Nanobody design against a Chryseobacterium sorting domain protein

The target was a secretion system C-terminal sorting domain-containing protein from Chryseobacterium, and the sequence used may represent just one domain of it. The binder was a 123-residue nanobody (VHH).

Target sequence: MKKLTFILLCLLSSTLSNAQLSLTKDDNTPITNGQIFTFNTTDESVATLKYKIKNISTSAINVRIKIMSIQNGTGSGFQFCYLTTCIPSVSVNAVYPSNSNAAIPIAANSETPALGYNMWNTNIGNGTTPISYVIKFYQVDGSNQETGIPITITYKYDPTALAVKETSDKFSFANVTSTLIIDNINIVTSENIAYKLYSMDGSVLLNGTMNKGKKSIDISSQNSGVYILTMKNSQGEMKSEKLIKK

Starting nanobody: DVQLVESGGGLVQPGGSLRLSCAASGFTFSLKIMSWFRQAPGKEREFIGAISESGSSAYYADSEKGRFTISRDNSKNTLYLQMNSLRPEDTAVYYCAATRGQAFIKAEDYAYWGQGTLVTVSS

Here is the predicted structure of the unmutated complex.
Amino acid sequence: MKKLTFILLCLLSSTLSNAQLSLTKDDNTPITNGQIFTFNTTDESVATLKYKIKNISTSAINVRIKIMSIQNGTGSGFQFCYLTTCIPSVSVNAVYPSNSNAAIPIAANSETPALGYNMWNTNIGNGTTPISYVIKFYQVDGSNQETGIPITITYKYDPTALAVKETSDKFSFANVTSTLIIDNINIVTSENIAYKLYSMDGSVLLNGTMNKGKKSIDISSQNSGVYILTMKNSQGEMKSEKLIKK
Amino acid sequence: DVQLVESGGGLVQPGGSLRLSCAASGFTFSLKIMSWFRQAPGKEREFIGAISESGSSAYYADSEKGRFTISRDNSKNTLYLQMNSLRPEDTAVYYCAATRGQAFIKAEDYAYWGQGTLVTVSS
């Protein structure tokens, strides 16, 4: 019993400590999972989203970028730049670099440069209907299998929007700032929410509410492992996040 | 009227150093990715490296990594190339260029070009 439990905990600890993916803008402003970037123009100087992919772990990681969906567009005119490549269009389910090419390597505690990493919609659309590009950043192992915790964002071109803005996705009422947890789950919420923290066996470990603002949940007393955080707003909308506690 | 004017070229011995300058006018310099290229006699134009609009990030071709440094001073609308440990193979006309957009590797990615400055490295 004790020896088996120790072996299982060591295996879980080993897998949880492999790599952690983070994103920022070129000015180091954090980019969080589910964030929506809304542009009301195709003007390159305004509508180019520059990004950096950051490895906050002690081991090298390899990253791919996948186009998860495109709403109200075909991907034509979405310029996407990675490494030293800029392509003028993307396709749903396309992976960059492609699976036949090496992934983007990022050394331990390092990041991609600002040059060569950006996205920009040049498609003017029909003048009223937003075009949305849902983009996933994820790690792969030596067998090109997805590992770790991915980050998904949305580039939204909305020609009727009154200003360029940055929001979370349709569950944007609350977001965790990092899914790799040492002691605290840090949450930014725009409204009052209810939350629950689950273990992988489905047990509820913590629950509560929090008000609008920048809030923390102390989980320093919890064992290392994988957890699910759910957050629910007053309208009943729910968001779930997979967390790794170290 | 867009102008890019390179200067600082000349004759230098192997192992020597040179600093090239490129004075820019006729466009908003701080909004452009800037680059250095070179063309040796009888060769195609070769990318050396590029620097971001703010100067915060630079990318270098693998062949030049560690010997050359690109910098810019946006208050003076000037791009620089510091070349160290020069070799006879570095003999070329050196061009500065300003990008059209966000792509920066190929000559086709550039909207504006200088007329070049000759660097001769002679043993």
């Amino acid at each position: 019993m004790k020896k088996l439990t120790f072996i299982l905990l060591c295996l879980l600890s080993s897998t949880l400590s492999n790599a952690q993916l983070s994103l920022t803008k070129d000015d180091n402003t954090p980019i969080t999972n589910g964030q929506i970037f809304t542009f009301n123009t195709t003007d390159e100087s305004v509508a180019t989203l520059k990004y950096k992919i950051k490895n906050i772990s002690t081991s090298a990681i390899n990253v791919r970028i996948k186009i998860m969906s495109i709403q109200n567009g075909t991907g034509s005119g979405f310029q996407f730049c990675y490494l030293t490549t800029c392509i003028p269009s993307v396709s749903v389910n396309a992976v960059y670099p492609s699976n036949s090419n090496a992934a983007i390597p990022i050394a331990a505690n390092s990041e991609t440069p600002a040059l060569g990493y950006n996205m920009w919609n040049t498609n003017i659309g029909n003048g009223t209907t937003p075009i949305s590009y849902v983009i996933k950043f994820y790690q792969v192992d030596g067998s090109n299998q997805e590992t770790g915790i991915p980050i998904t964002i949305t580039y939204k071109y909305d020609p009727t929007a009154l200003a360029v803005k940055e929001t979370s996705d349709k569950f944007s009422f609350a977001n965790v700032t990092s899914t790799l947890i040492i002691d605290n789950i840090n949450i930014v919420t725009s409204e009052n929410i209810a939350y629950k923290l689950y273990s992988m066996d489905g047990s509820v470990l913590l629950n509560g509410t929090m008000n609008k603002g920048k809030k923390s949940i102390d989980i320093s007393s919890q064992n290392s492992g994988v957890y699910i955080l759910t957050m629910k707003n007053s309208q009943g909308e729910m968001k779930s996040e997979k967390l790794i506690k170290k | 009227d867009v102008q890019l004017v390179e200067s600082g070229g000349g004759l230098v011995q192997p192992g020597g150093s040179l600093r090239l300058s490129c004075a820019a006018s006729g466009f908003t310099f701080s909004l452009k990715i800037m680059s250095w290229f070179r063309q040796a006699p009888g060769k195609e134009r070769e990318f050396i490296g590029a620097i971001s609009e703010s100067g915060s990030s630079a990318y270098y071709a693998d062949s030049e990594k560690g010997r050359f440094t690109i910098s810019r001073d946006n208050s003076k609308n000037t791009l620089y190339l510091q070349m160290n440990s020069l070799r006879p193979e570095d003999t070329a006309v050196y061009y500065c260029a300003a990008t059209r957009g966000q792509a920066f590797i190929k000559a086709e990615d550039y909207a504006y070009w200088g007329q070049g400055t000759l660097v001769t490295v002679s043993s």

The site on the target comprised helical residues Glu44 and Ser45, strand residues Lys50, Gln79, Cys81, Cys86, Asn118 and Trp120, and loop residues Thr48, Leu83, Thr84 and Pro113 through Gly116. Numbering runs sequentially along each chain and follows no antibody scheme. All structures and binding effects described here were predicted by computation, and none is an experimental result.

Each candidate carried one substitution and was compared with the reference, meaning the best design up to that point. The starting nanobody was the first reference.

Candidate 1. Ile51Phe, in the nanobody's CDR2, was expected to give a weaker binder than the reference. Isoleucine only grazed target Leu115, and phenylalanine did the same. The ring added nothing visible to the interface, but the contacts did not explain the decline.

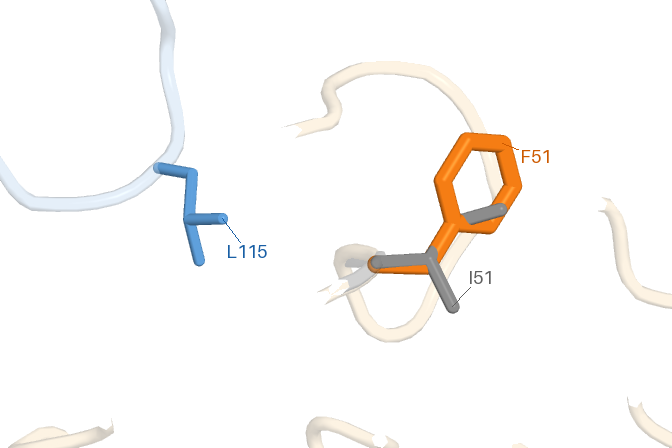
Ile51Phe beside target Leu115, with the old side chain in gray, the new one in orange and the target in blue. Throughout, dashed lines are the polar contacts of just the one model drawn; the text goes by what most predictions agree on, which may be fewer bonds.

Candidate 2. With Ser52Phe, also in CDR2, the nanobody was expected to be a much weaker binder. Serine had rested against target Leu115, whereas the phenylalanine variant could not be placed reliably on the target. A plausible reading was that this position lacked room for a large, rigid ring.

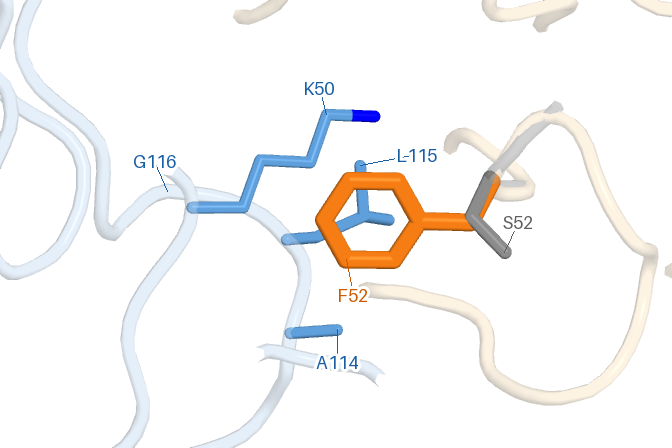
Ser52Phe laid onto the earlier design's pose, with target Lys50, Ala114, Leu115 and Gly116.

Candidate 3. A weaker binder was predicted when CDR3 received Ile105Phe. Both side chains lay against target Thr84, so the aromatic ring found no additional partner. The branched aliphatic shape may have fitted the threonine better, although the contacts alone did not distinguish the two.

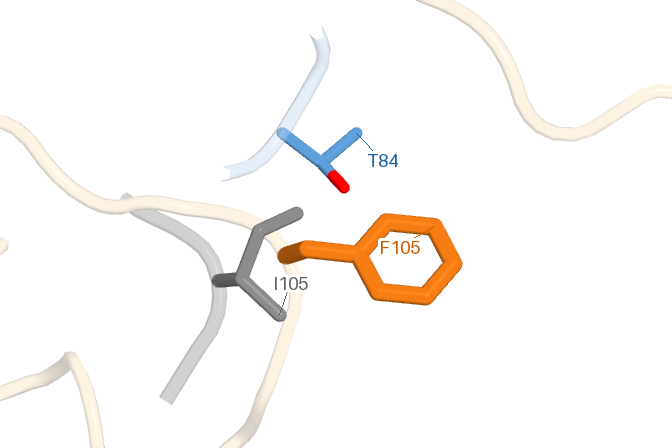
Ile105Phe next to target Thr84.

Candidate 4. The CDR3 substitution Phe104Tyr was expected to make a weaker binder. Phenylalanine covered target Leu115 and Gly116, while tyrosine kept only the leucine contact. Glycine leaves its backbone accessible to a flat ring, and the added hydroxyl, which is costly to bury without a partner, may have shifted the ring off that surface.

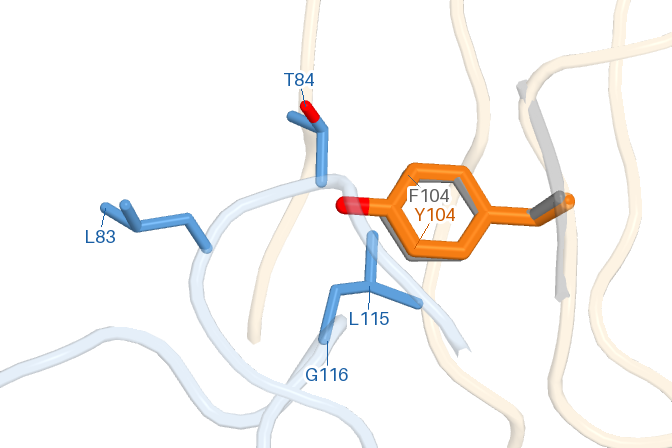
Phe104Tyr among target Leu83, Thr84, Leu115 and Gly116.

Candidate 5. Ser57Thr, in CDR2, produced what was expected to be a much weaker binder. Serine made only glancing contact with target Pro113, Ala114 and Leu115, and no dependable bound arrangement emerged with threonine. Its extra methyl group, branching close to the backbone, may have hindered the approach to this target loop.

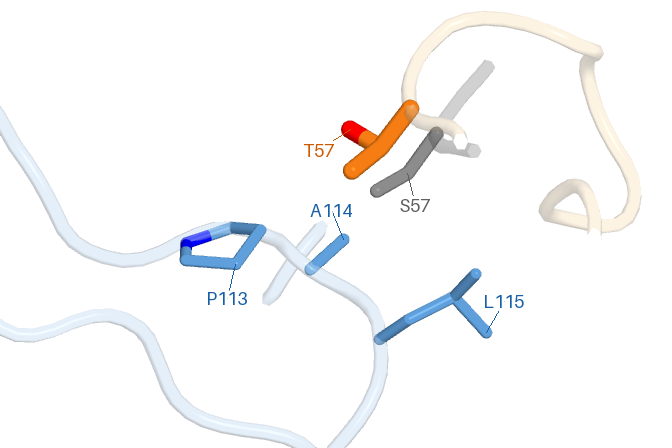
Ser57Thr alongside target Pro113, Ala114 and Leu115.

Candidate 6. The design carrying Gln102Arg in CDR3 was expected to be a stronger binder. Glutamine had touched target Thr48 and Asn118, forming a hydrogen bond with the latter. Arginine gave up Asn118, kept Thr48, and reached target Trp120 and Glu44, making a salt bridge with the glutamate. It also brought its positive charge near target Lys50, but the new ion pair and packing apparently outweighed both that repulsion and the lost hydrogen bond. This candidate became the reference.

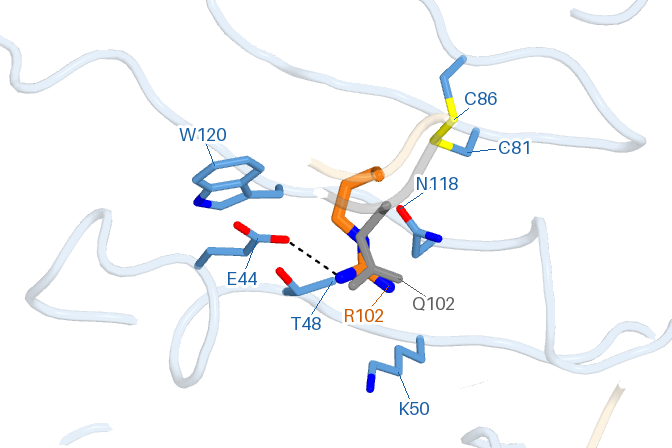
Gln102Arg with target residues including Glu44, Thr48, Lys50, Asn118 and Trp120.

Candidate 7. Adding Ser52Asn in CDR2 gave a design predicted to be a stronger binder than the Arg102 reference. Asparagine sat against target Leu115 just as serine had, so no new contact accounted for the gain. A modestly larger polar side chain may have filled space that could not take phenylalanine. The design with both Asn52 and Arg102 was carried forward as the reference.

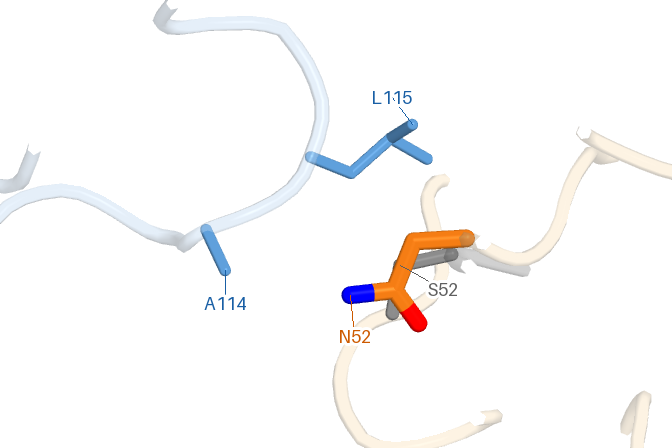
Ser52Asn near target Ala114 and Leu115.

Candidate 8. Phe104Val, in CDR3, was expected to yield a far weaker binder. In the updated reference, the phenylalanine ring spanned target Thr84 as well as Leu115 and Gly116, linking two loops of the site. The valine variant had no convincing placement on the target. Valine is hydrophobic too, but it was probably too short to cover that patch.

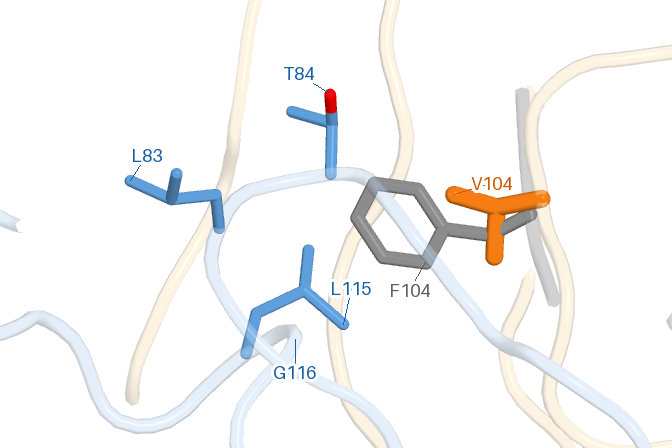
Phe104Val superimposed on the earlier design's pose, with target Leu83, Thr84, Leu115 and Gly116.

Candidate 9. For Phe104Asn, at the same position, the prediction was a much weaker binder. The ring's contacts with target Thr84, Leu115 and Gly116 gave way to a complex too uncertain to interpret. A small polar amide presumably offered too little nonpolar surface, which together with the valine result suggested a need for a broad ring.

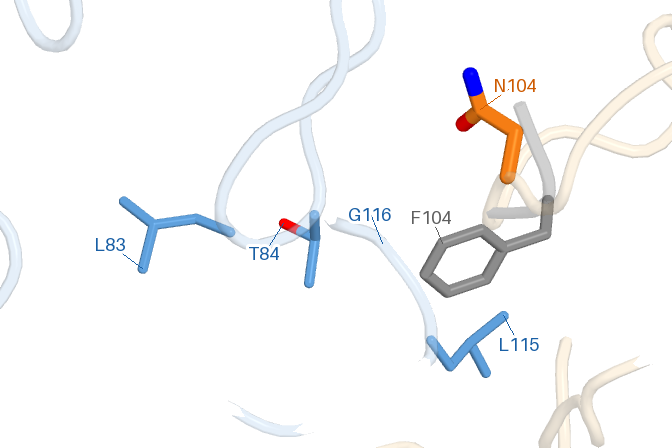
Phe104Asn laid onto the earlier design's pose, facing target Leu83, Thr84, Leu115 and Gly116.

Candidate 10. With Ala50Tyr in CDR2, a much weaker binder was expected. The alanine methyl group just brushed target Leu115, and the tyrosine variant could not be positioned with any certainty. Light contact did not necessarily mean spare room: tyrosine may have crowded the leucine or neighboring nanobody side chains.

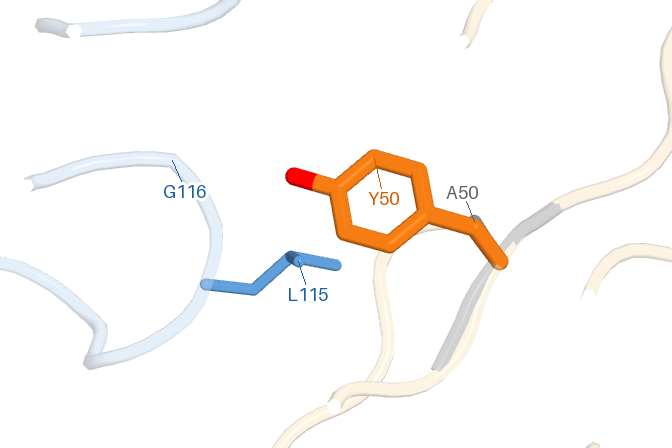
Ala50Tyr overlaid on the earlier design's pose, near target Leu115 and Gly116.

Candidate 11. Ser57Met, in CDR2, was expected to make the nanobody a far weaker binder. Ser57 was more closely engaged in this reference than at the start, lying against target Ala114 and Leu115 and hydrogen bonding to their backbone. With methionine, no reliable complex was obtained. The likely costs were the loss of the hydroxyl and the need to fit a long side chain beside the target's main chain.

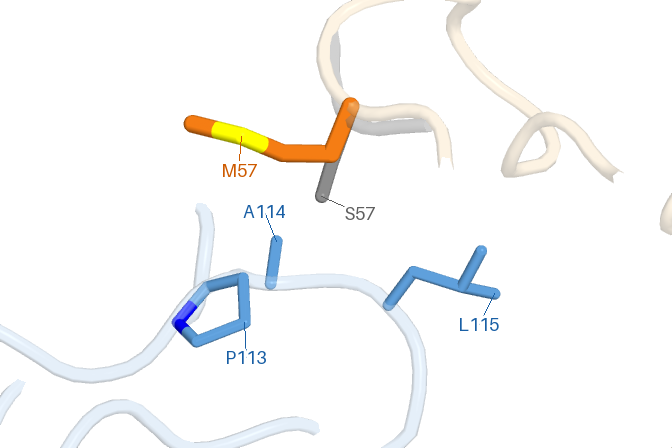
Ser57Met placed on the earlier design's pose, with target Pro113, Ala114 and Leu115.

Candidate 12. The CDR3 variant Phe104Trp was expected to bind about as well as the reference. Tryptophan preserved the contacts with target Thr84, Leu115 and Gly116, and nanobody Arg102 gained a hydrogen bond to target Asn118, without a clear net benefit. Tolerance of this larger ring suggested that tyrosine's difficulty had come from its hydroxyl more than its size. The reference kept Phe104.

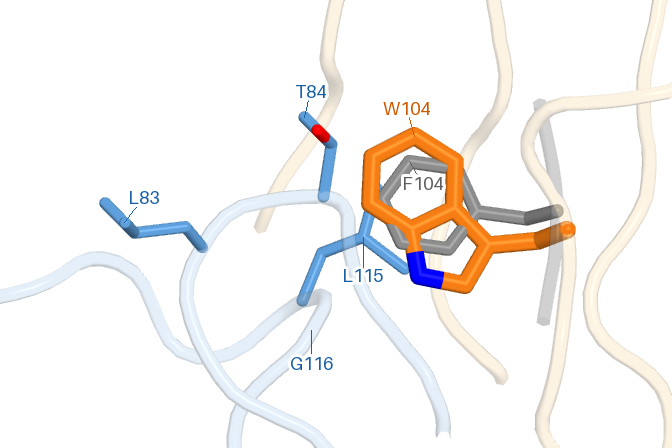
Phe104Trp with the old binder laid onto the new pose, beside target Leu83, Thr84, Leu115 and Gly116.

Candidate 13. Ser57Thr, this time in the presence of Asn52 and Arg102, was predicted to give a weaker binder. Threonine lay against target Pro113 and Ala114, losing serine's contact with Leu115 and its hydrogen bonds to the target backbone. Nanobody Asn52 picked up a hydrogen bond to the backbone of target Ala114. That partial compensation may explain why the setback was milder than in candidate 5, but serine was preferred in both backgrounds.

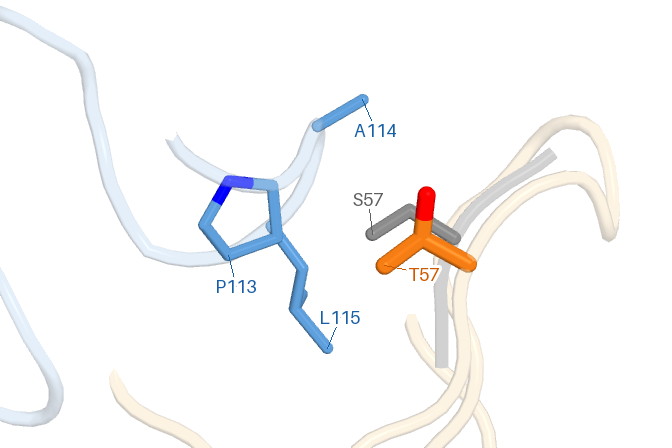
Ser57Thr shown with target Pro113, Ala114 and Leu115.

Candidate 14. A much weaker binder was expected from Glu53Arg in CDR2. Glutamate had formed a salt bridge with target Lys50, and the arginine variant lacked a trustworthy binding orientation. Reversing the charge probably turned that attraction into repulsion. Arginine had been accommodated near the same lysine at nanobody position 102, but there it paired with target Glu44 and displaced no existing salt bridge.

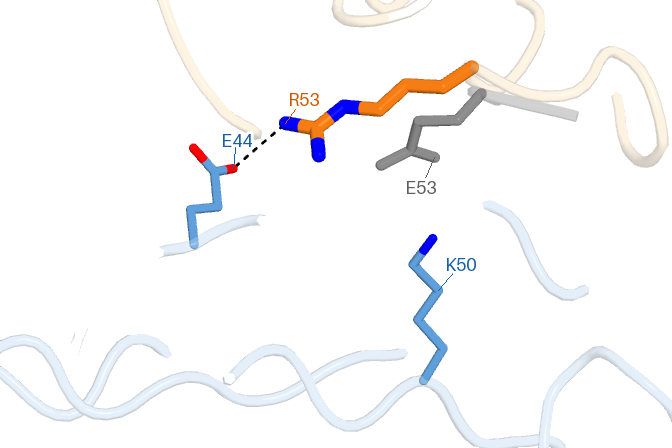
Glu53Arg with target Glu44 and Lys50.

The best design overall was candidate 7, which combined Ser52Asn with Gln102Arg. It was expected to be a much stronger binder than the starting nanobody, and its interface was modelled with confidence.

Final nanobody: DVQLVESGGGLVQPGGSLRLSCAASGFTFSLKIMSWFRQAPGKEREFIGAINESGSSAYYADSEKGRFTISRDNSKNTLYLQMNSLRPEDTAVYYCAATRGRAFIKAEDYAYWGQGTLVTVSS

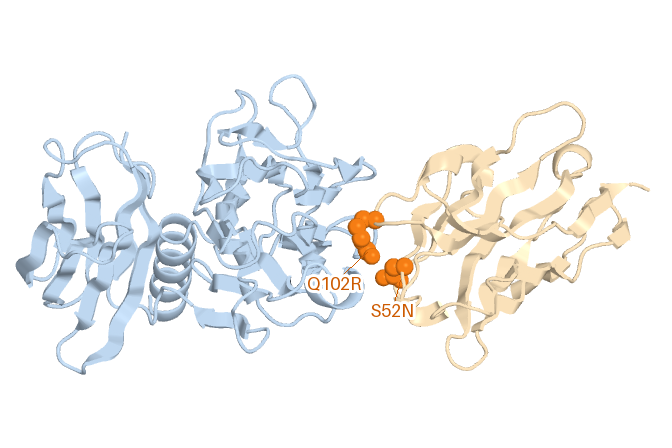
The whole final complex, with the target in pale blue, the nanobody in pale orange and the Ser52Asn and Gln102Arg side chains as orange spheres.

The predictions favored a binder that closely surrounded target Leu115, here with nanobody Ile33, Asn52, Ser57 and Phe104. The CDR2 side of this patch called for compact residues: alanine at 50, asparagine at 52, and serine at 57 to hydrogen bond with the target backbone. Position 104 called for a broad, largely nonpolar ring, either phenylalanine or tryptophan. Nanobody Ile105 and Tyr59 met target Thr84, Ala103 met target Cys86, and Leu31 met target Ser45, although positions 31, 33, 59 and 103 were never varied.

Around that packing, the predictions favored two charge pairs: nanobody Glu53 with target Lys50, and the long, positive Arg102 with target Glu44. They argued against reversing the charge at nanobody position 53, introducing aromatic bulk at 50, 51, 52 or 105, enlarging Ser57, and replacing Phe104 with tyrosine or a small side chain.